Tuning an antibody against the RNA polymerase omega subunit

The target is the omega subunit of DNA-directed RNA polymerase from Planctomycetota, a small component of the bacterial transcription enzyme. The site is a mostly helical surface with adjoining loops, offering both charged and hydrophobic side chains. The binder is an antibody Fv, made of a heavy-chain and a light-chain variable domain.

Target sequence: MIEALKSDEIVNKVGGRFKLTALIQKRMLELMDGARPLIERDDRMTDLEVVIQEVLQDKLTIDYAASGLAEPE

Starting antibody: VH: EVQLVESGGGLVQPGRSLTLSCGASGFTFSSYAMHWVRQAPGKGLEWVSGIDKDGSDTGYADSVKGRFIISRDNAKNSLYLHMRSLTAEDTALYYCAKLLLPFDSEYNAETYWGQGTLVTVSS VL: QSVLTQPPSVSAAPGQKVAISCSGSTSNIGRFSVSWYQQFPGTAPKLLLYDNNKRASGIPDRFSGSKSGTSATLGITGLQTGDEAVYFCSTGDLYRHGELFGGGTKLTVL

Folding the sequences together gives this model.
């Protein structure tokens, strides 16, 4: 899963490394609070792996990440 | 040999501004996100700010957000921290660093740190 | 008070072993990998361990790390007087930007 973070693909989808970090934090908090994964989750996936797949499969948008933040330019 | 050399620290009065600089050599500066980390005298480390490799995105600790601005100039291999509205709580040794933050991993399990530049905010 | 809690100091004799704890929460150590840094007086921190238990380049295998639940441990065996330093844990956190650092543990080798 860390391998997906080593490419520019996921960062480019979100529009920035620190924006990606904020999105991951927000979504992991939701999963910790009992939100359902937006992807098919197998038993071995961590919450971080789930969020990364949610981003890669376009289940989360930049508008979702920015709901409590400044909008991207 | 990798080098990060900070400068621009000094004694300033509360409410004033100061700009720190960091010159990098011995690695491809433009390939990595860069950070400022500070250490108050006799205390632990506090991450202050980070900037993506092309300068297009930045992050700040809550304690400095709105007062500090990180920037970089890849043509000059330089990192900057523009600090405004300084208070005594900003007194620290400021390190320029390449780190291994979560979600910030460039596939290189090495960190680089400078020697630090001391900022003292006092009347 | 640091969000990541470390004992202020530990000590042991040369040749012995020591464990340095780092206590956090489900929002940090419970969710993110842990790194450890060594800092000698007057110098910048140096990475010892990353990803909970992986040694940085050039770090001997007498330095080890582990993580269980919301706590992490740095283990040092075969203590040498040159190991006297301050040791910091670090990790991410769900509620904070950037990296959290522990308050540091001063190791004395007597």
């Amino acid at each position: 899963m860390i391998e997906a973070l080593k490419s520019d693909e996921i960062v480019n989808k979100v529009g920035g490394r620190f924006k990606l970090t904020a999105l991951i934090q927000k979504r992991m908090l939701e999963l910790m609070d009992g939100a359902r994964p937006l992807i098919e989750r197998d038993d071995r996936m961590t919450d971080l792996e789930v969020v990364i797949q949610e981003v890669l499969q376009d289940k989360l948008t930049i508008d979702y990440a920015a709901s409590g933040l400044a909008e991207p330019e | 040999e990798v080098q990060l050399v900070e400068s621009g620290g000094g004694l300033v009065q509360p409410g004033r501004s100061l700009t720190l600089s960091c010159g990098a050599s011995g690695f491809t500066f433009s390939s990595y996100a860069m950070h400022w980390v500070r250490q108050a005298p006799g205390k632990g480390l506090e991450w202050v700010s980070g900037i993506d490799k092309d300068g297009s995105d930045t992050g700040y600790a809550d304690s400095v957000k709105g007062r500090f601005i990180i920037s970089r100039d890849n043509a000059k291999n330089s990192l900057y921290l523009h600090m405004r509205s300084l208070t005594a709580e900003d007194t620290a040794l400021y390190y320029c660093a390449k780190l291994l933050l979560p979600f910030d991993s460039e596939y290189n399990a090495e960190t680089y740190w400078g020697q630090g530049t001391l900022v003292t905010v006092s009347s | 008070q640091s969000v990541l809690t470390q004992p202020p100091s530990v000590s042991a004799a040369p040749g012995q072993k020591v464990a340095i704890s780092c206590s956090g929460s489900t929002s940090n150590i419970g969710r993110f990998s842990v790194s450890w840094y060594q800092q000698f007086p007057g110098t910048a921190p140096k990475l010892l361990l990353y990803d909970n238990n992986k040694r940085a380049s050039g770090i001997p295998d007498r330095f080890s790390g582990s993580k269980s639940g919301t706590s992490a441990t740095l283990g040092i065996t075969g203590l040498q007087t040159g190991d006297e330093a301050v040791y910091f844990c670090s990790t991410g956190d769900l509620y904070r930007h950037g990296e959290l650092f522990g308050g540091g543990t001063k190791l004395t080798v007597l």

Every structure and binding effect described here is computed, and none is measured. Residues are numbered sequentially along each chain, so the numbers may differ from standard antibody schemes.

In the starting model, heavy-chain CDR-H2 lies against the target's Gly16 to Lys19, CDR-H3 reaches Leu5, Thr21 and Ile24, and the light chain covers the helix bearing Gln25, Met28, Leu29 and Met32. Each mutant is built on, and compared with, the best design so far, which we call the template.

Is predicted binding diminished in the heavy-chain G59D mutant?

Result: No, it is enhanced. Heavy-chain Gly59, in CDR-H2, only grazes the target's Phe18, whereas Asp59 packs against it. No salt bridge appears, so the likely benefit is simply a side chain filling space beside the aromatic ring. This mutant becomes the template.

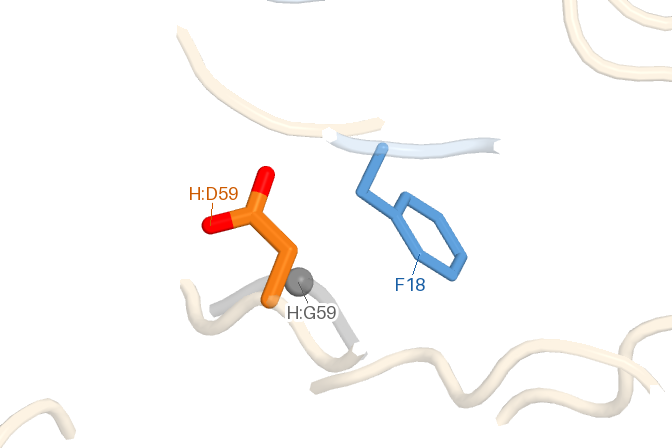
Heavy-chain G59D beside Phe18, with the old side chain in gray, the new one in orange and the target's residues in blue. The close-ups each come from a single predicted structure, whose polar contacts are dashed; the text goes by what most predictions agree on, which may be fewer bonds.

With heavy-chain D52E, would the antibody be expected to hold the target more firmly?

Result: Yes, more firmly. Heavy-chain Asp52, also in CDR-H2, hydrogen-bonds to the backbone of the target's Arg17. Glu52 keeps that bond, adds a salt bridge to Arg17 and packs on Gly16, Arg17 and Phe18, while heavy-chain Asp57 settles against the target's Lys19. The extra methylene seems to give the same negative charge the reach it needs. D52E joins the template.

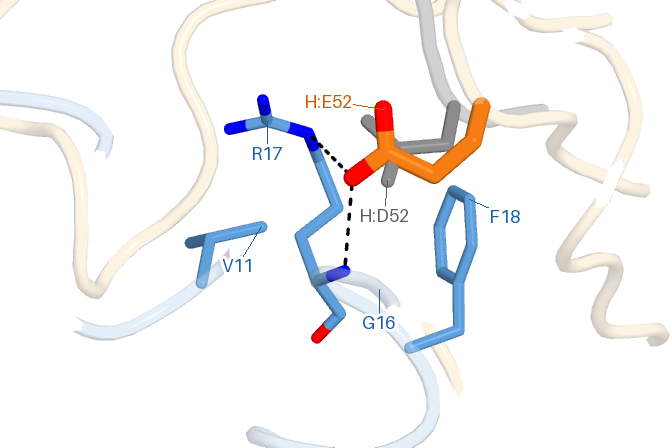
Heavy-chain D52E with the target's Val11, Gly16, Arg17 and Phe18.

Would swapping the template for the heavy-chain Y107D mutant improve predicted binding?

Result: No, it is a lateral change. Heavy-chain Tyr107, in CDR-H3, packs on the target's Lys6, and Asp107 hardly reaches it. An acid near a lysine looks attractive, but no salt bridge forms, and the lost packing apparently matters little. The template keeps its tyrosine.

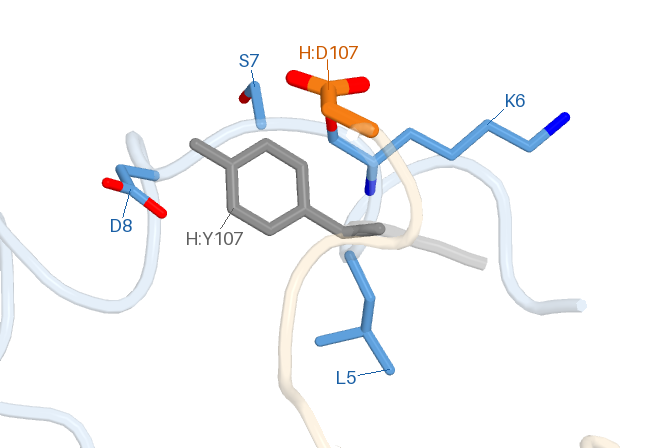
Heavy-chain Y107D with the target's Leu5, Lys6, Ser7 and Asp8.

How does the light-chain H97L mutant compare with the template in predicted affinity?

Result: It falls short. Light-chain His97, in CDR-L3, has no consistent contact with the target, and Leu97 merely brushes the target's Gln25. These contacts do not explain the loss, though the histidine may help shape its loop. The replacement is dropped.

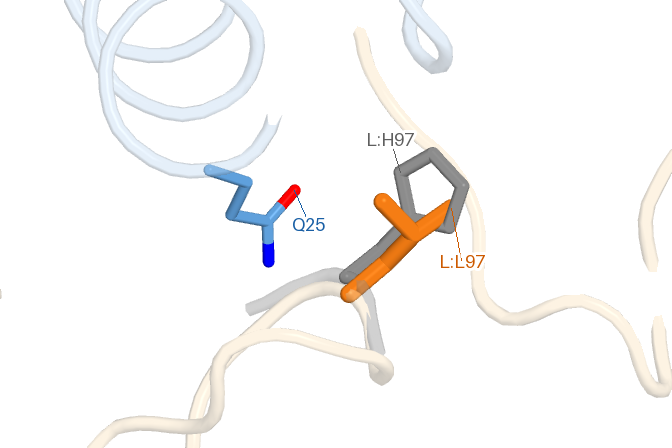
Light-chain H97L near the target's Gln25.

Does heavy-chain K53N make the antibody a weaker binder in the model?

Result: Yes, weaker. Heavy-chain Lys53, in CDR-H2, forms a salt bridge with the target's Asp8. The shorter, neutral asparagine makes no lasting contact, and the missing charge pair is the probable cost. Light-chain Asp51 picks up packing on the target's Met1, evidently without making up the difference. Lys53 stays.

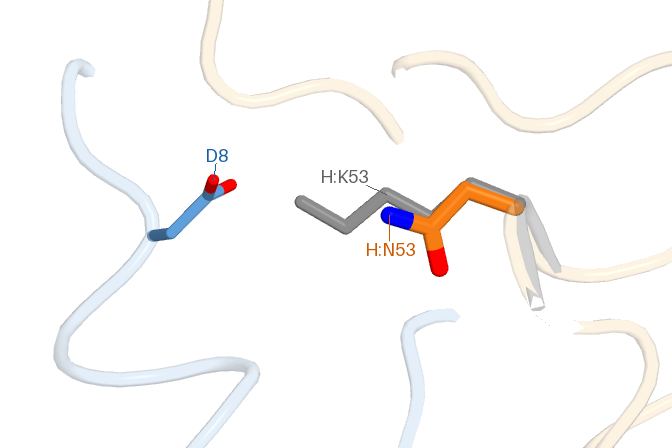
Heavy-chain K53N near the target's Asp8.

Is computed binding diminished in the heavy-chain S105P + light-chain G92L mutant?

Result: No, it is enhanced. Heavy-chain Ser105, in CDR-H3, makes no stable contact, but Pro105 packs along the target's Lys6, Ser7 and Asp8. Light-chain position 92, in CDR-L3, has no steady contact as either glycine or leucine.

Nearby, heavy-chain Pro102 gains packing on the target's Arg17 and Phe18, and the backbone of heavy-chain Phe103 hydrogen-bonds to Arg17. Heavy-chain Glu52 gives up its packing on Phe18, as Phe103 does on Leu48. Proline may both add surface and stiffen the loop, but the replacements arrive together, so neither can take the credit alone. Both enter the template.

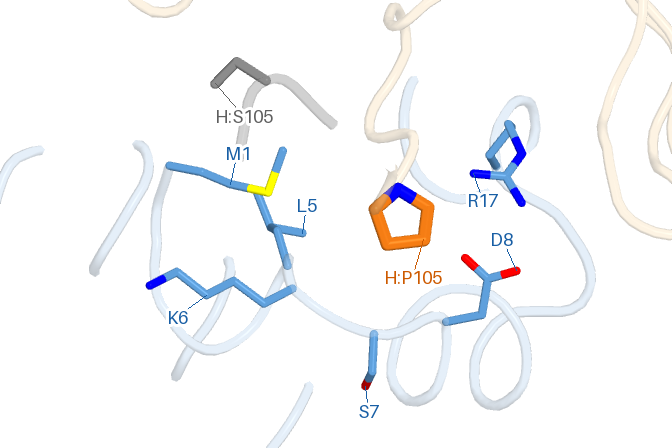
Heavy-chain S105P, with the old binder laid onto the new pose, beside the target's Lys6, Ser7, Asp8 and Arg17.

Would heavy-chain G50L give the antibody a firmer predicted hold?

Result: No, a far looser one. Heavy-chain Gly50, in CDR-H2, scarcely meets the target's Phe18. Leu50 does pack on the ring, but the pose shifts: heavy-chain Ala33 and Glu52 lose their packing on Arg17 and meet Phe18 instead, and Glu52 also leaves Gly16. There seems to be too little room here for a large side chain, so one new contact disturbs its neighbors. The template is unchanged.

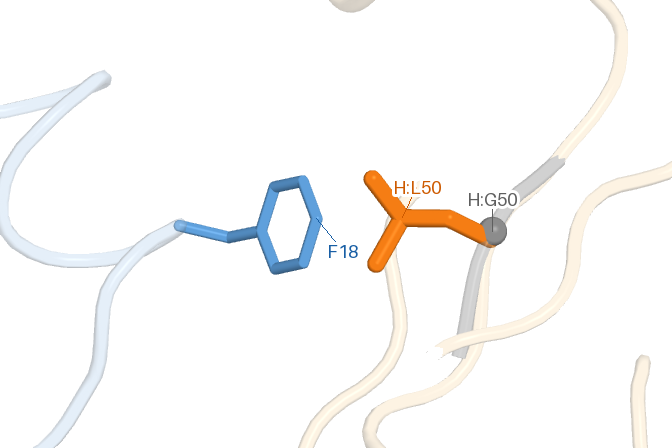
Heavy-chain G50L beside the target's Phe18, with the old binder laid onto the new pose.

Would moving to the heavy-chain T58V mutant be a predicted improvement?

Result: No, it is a sideways step. Heavy-chain Thr58, in CDR-H2, only skims the target's Phe18, and so does the similarly shaped valine. Trading a hydroxyl for a methyl probably means little with so little contact. Thr58 remains.

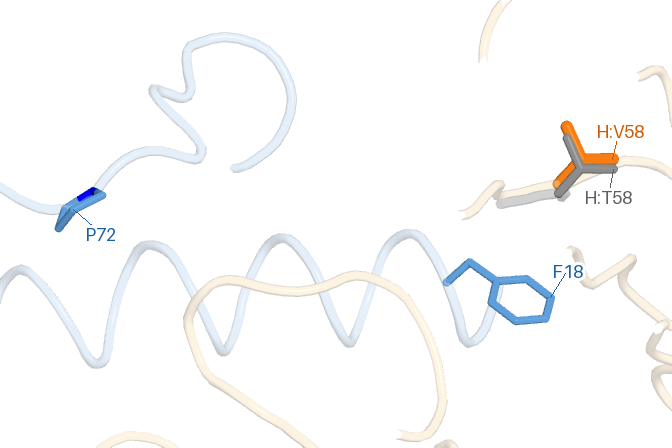
Heavy-chain T58V with the target's Phe18 and Pro72.

How does the expected affinity of heavy-chain K53H + light-chain L94I compare with the template's?

Result: It falls below it. Heavy-chain His53 loses the lysine's salt bridge to the target's Asp8. Light-chain Leu94, in CDR-L3, packs on the target's Met28, Leu29 and Met32, while isoleucine, branched closer to the backbone, trades Met32 for Gln25. Heavy-chain Asp104 gains a salt bridge to the target's Arg17, but heavy-chain Ala33, Asp57 and Pro102 lose contacts with that residue. The loss at position 53 echoes K53N, though either replacement could contribute. Neither is kept.

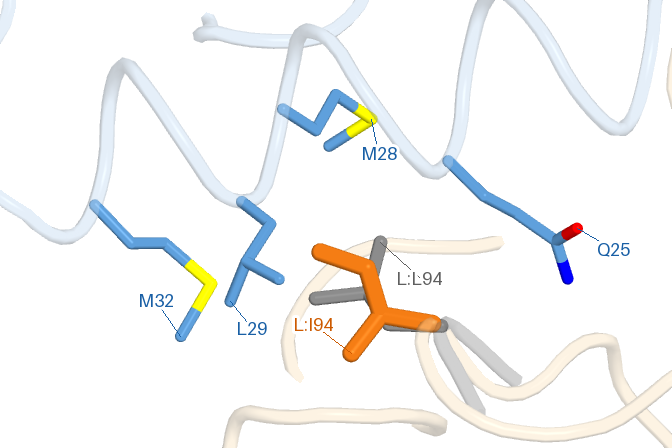
Light-chain L94I with the target's Gln25, Met28, Leu29 and Met32.

Is heavy-chain E52D predicted to make the antibody a weaker binder?

Result: Yes, weaker. Going back to aspartate preserves the hydrogen bond to the backbone of the target's Arg17, but forfeits the salt bridge and the packing on Gly16 and Arg17. The charge is identical, so this reversal supports the idea that length is what counts. The template retains Glu52.

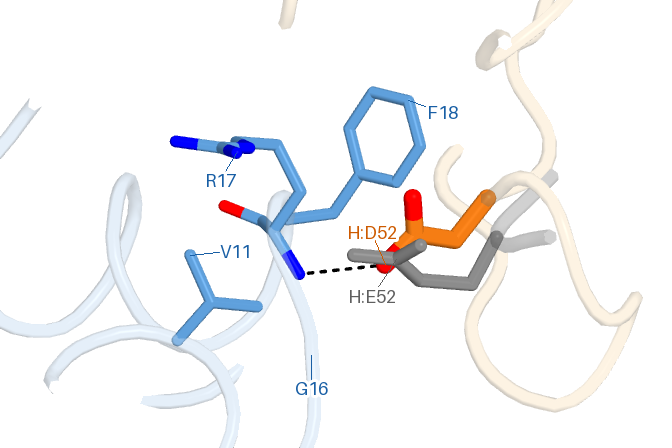
Heavy-chain E52D with the target's Val11, Gly16, Arg17 and Phe18.

Is modelled binding diminished in the light-chain D51Y + L94Q mutant?

Result: Yes, diminished. Light-chain Asp51, in CDR-L2, hydrogen-bonds to the backbone of the target's Met1, whereas tyrosine only packs on that residue. Light-chain Gln94 still meets the target's Leu29 but lets go of Met28 and Met32, plausibly because a polar amide suits this greasy patch poorly. Heavy-chain Pro102 and Phe103 also lose contacts with the target's Arg17. The cost cannot be divided between the replacements, and both are discarded.

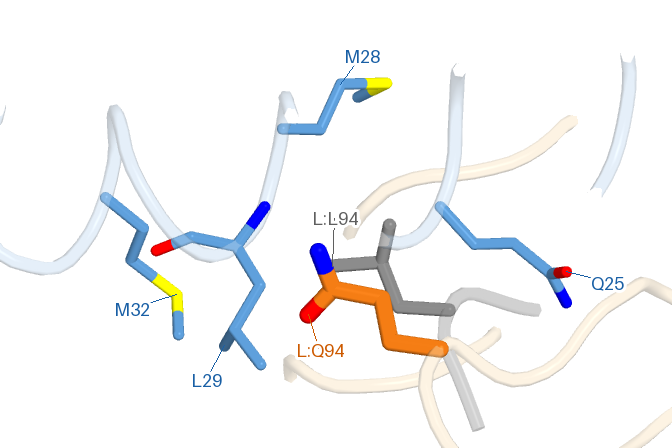
Light-chain L94Q with the target's Gln25, Met28, Leu29 and Met32.

With heavy-chain Y107Q, would the model have the antibody holding on more firmly?

Result: No, about as firmly as before. In this template, heavy-chain Tyr107 makes only glancing contact with the target's Lys6, as does glutamine. Elsewhere, light-chain Arg31 loses its salt bridge to the target's Asp47, and heavy-chain Lys53 comes near the like-charged Arg17, with no clear net effect. Position 107 again looks tolerant, and the template stands.

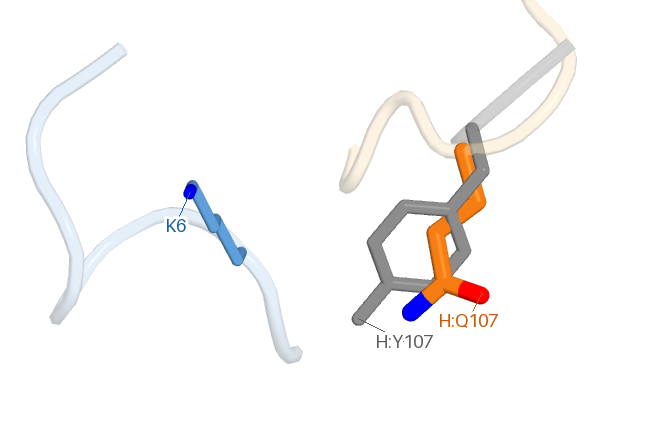
Heavy-chain Y107Q near the target's Lys6.

Would exchanging the template for heavy-chain T58I improve computed binding?

Result: No, it is an even trade. Isoleucine is larger than threonine but still sits at the fringe of the target's Phe18. Heavy-chain Glu52 regains packing on that ring without a clear benefit. The replacement is not carried forward.

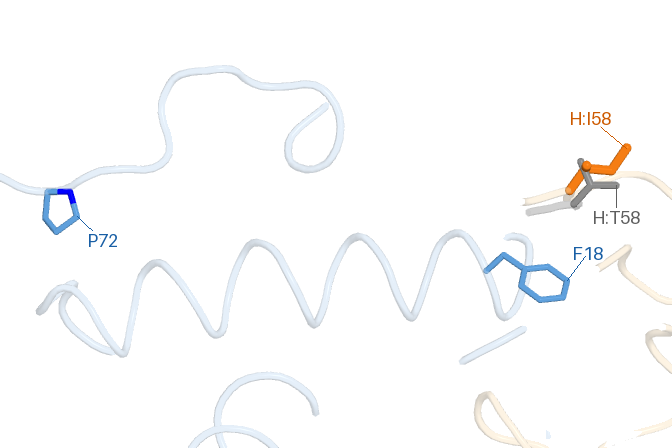
Heavy-chain T58I with the target's Phe18 and Pro72.

Where does the heavy-chain D57Q mutant stand against the template in predicted affinity?

Result: It falls far short. Heavy-chain Asp57, in CDR-H2, hydrogen-bonds to the target's backbone at Arg17, Phe18 and Lys19, forms a salt bridge with Lys19 and packs on Gly16, Phe18 and Lys19. Glutamine keeps only the backbone bond and packing at Lys19. The salt bridges from heavy-chain Glu52 and Lys53 vanish too.

Backbone NH groups at the start of a helix are classic partners for a short carboxylate, and a longer, neutral amide probably cannot fill that role. Asp57 stays.

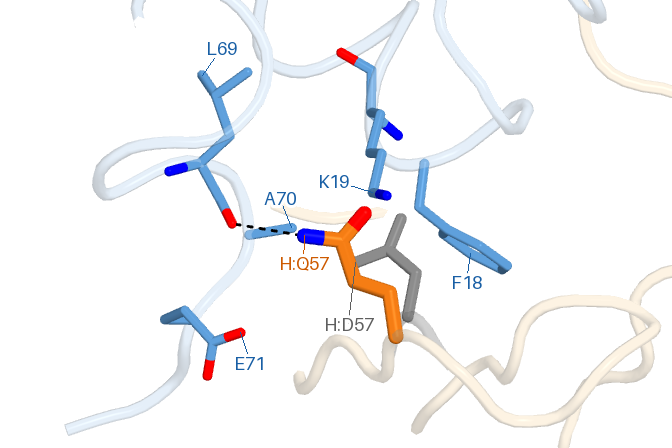
Heavy-chain D57Q, with the old binder laid onto the new pose, beside the target's Phe18, Lys19 and Leu69 to Glu71.

Does heavy-chain E52V + Y107W weaken the predicted binding?

Result: Yes, greatly. Heavy-chain Val52 packs on the target's Phe18 but can form neither the hydrogen bond nor the salt bridge to Arg17. Heavy-chain Trp107 packs on the target's Met1, where tyrosine only brushed Lys6. The pose moves, and heavy-chain Lys53 parts from the target's Asp8. Given the E52D outcome, losing the glutamate is a likely cause, but the bulky tryptophan is not tested alone and may share the blame. Neither is adopted.

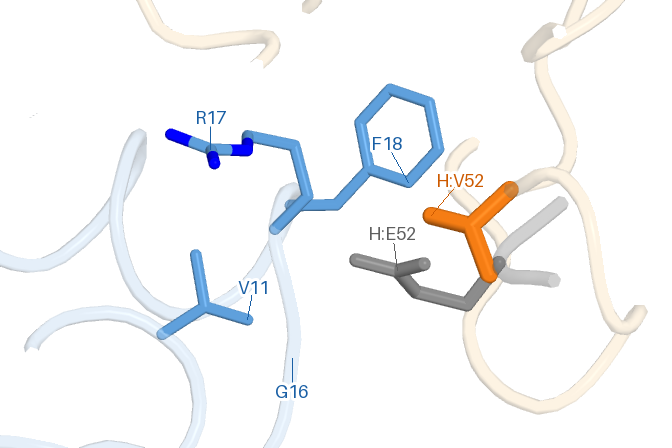
Heavy-chain E52V with the target's Val11, Gly16, Arg17 and Phe18.

Is predicted binding diminished in the heavy-chain G50K mutant?

Result: Yes, severely. With lysine in place of the glycine beside the target's Phe18, the complex cannot be modelled with confidence, so its contacts cannot be read. Leucine also fares badly here, which suggests that bulk is the shared problem. Gly50 remains.

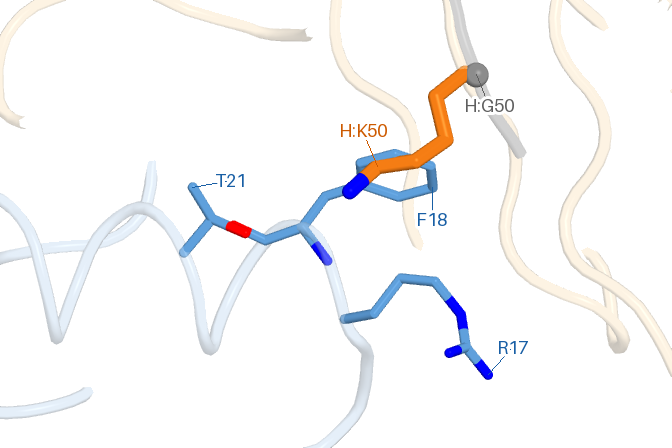
Heavy-chain G50K, laid onto the earlier design's pose, with the target's Arg17, Phe18 and Thr21.

Would heavy-chain T58L be expected to tighten the antibody's hold?

Result: No, it is about the same. Leucine, like threonine, hardly touches the target's Phe18, and renewed packing by heavy-chain Glu52 on that ring again makes no clear difference. Added hydrophobic surface seems to find no partner at position 58. The template keeps threonine.

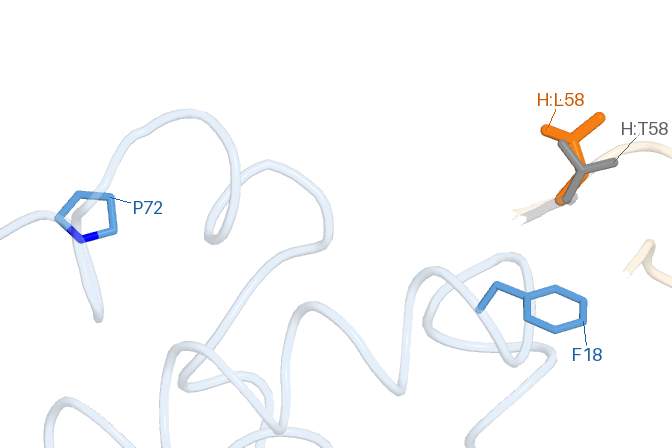
Heavy-chain T58L with the target's Phe18 and Pro72.

The best design overall carries heavy-chain D52E + G59D + S105P and light-chain G92L. It is predicted to bind far better than the starting antibody, and its interface is modelled with confidence.

Final antibody: VH: EVQLVESGGGLVQPGRSLTLSCGASGFTFSSYAMHWVRQAPGKGLEWVSGIEKDGSDTDYADSVKGRFIISRDNAKNSLYLHMRSLTAEDTALYYCAKLLLPFDPEYNAETYWGQGTLVTVSS VL: QSVLTQPPSVSAAPGQKVAISCSGSTSNIGRFSVSWYQQFPGTAPKLLLYDNNKRASGIPDRFSGSKSGTSATLGITGLQTGDEAVYFCSTLDLYRHGELFGGGTKLTVL

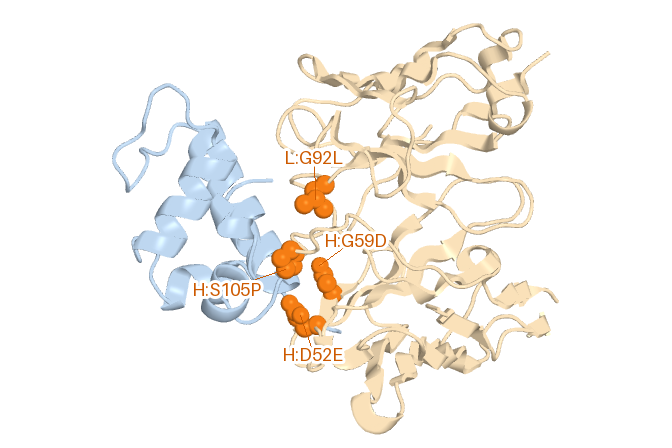
The final complex, with the target in pale blue, the antibody in pale orange and the side chains that differ from the start as orange spheres.

So what does this target want? The predictions favor a close polar fit to its Gly16 to Lys19 stretch: aspartate at heavy-chain 57 for the backbone and Lys19, and glutamate at heavy-chain 52, long enough to pair with Arg17. They also favor lysine at heavy-chain 53 opposite the target's Asp8, and aspartate over glycine at heavy-chain 59 against Phe18. Heavy-chain Pro105, lying along the target's Lys6 to Asp8, is favored in combination with light-chain Leu92.

Hydrophobic side chains cover much of the rest. Heavy-chain Phe103 sits on the target's Leu5, Leu20, Thr21 and Ile24, and light-chain Phe32 on Ile24, Met28 and Leu48, though neither is varied. Light-chain Leu94 spans the target's Met28, Leu29 and Met32 and looks worth keeping, with the caveat that it is only replaced alongside other changes.

The predictions argue against bulk at heavy-chain 50, against shortening heavy-chain 52, against removing the charges at heavy-chain 52, 53 and 57, and against leucine at light-chain 97. Heavy-chain 58 and 107 tolerate the single replacements tried, but none brings a predicted gain.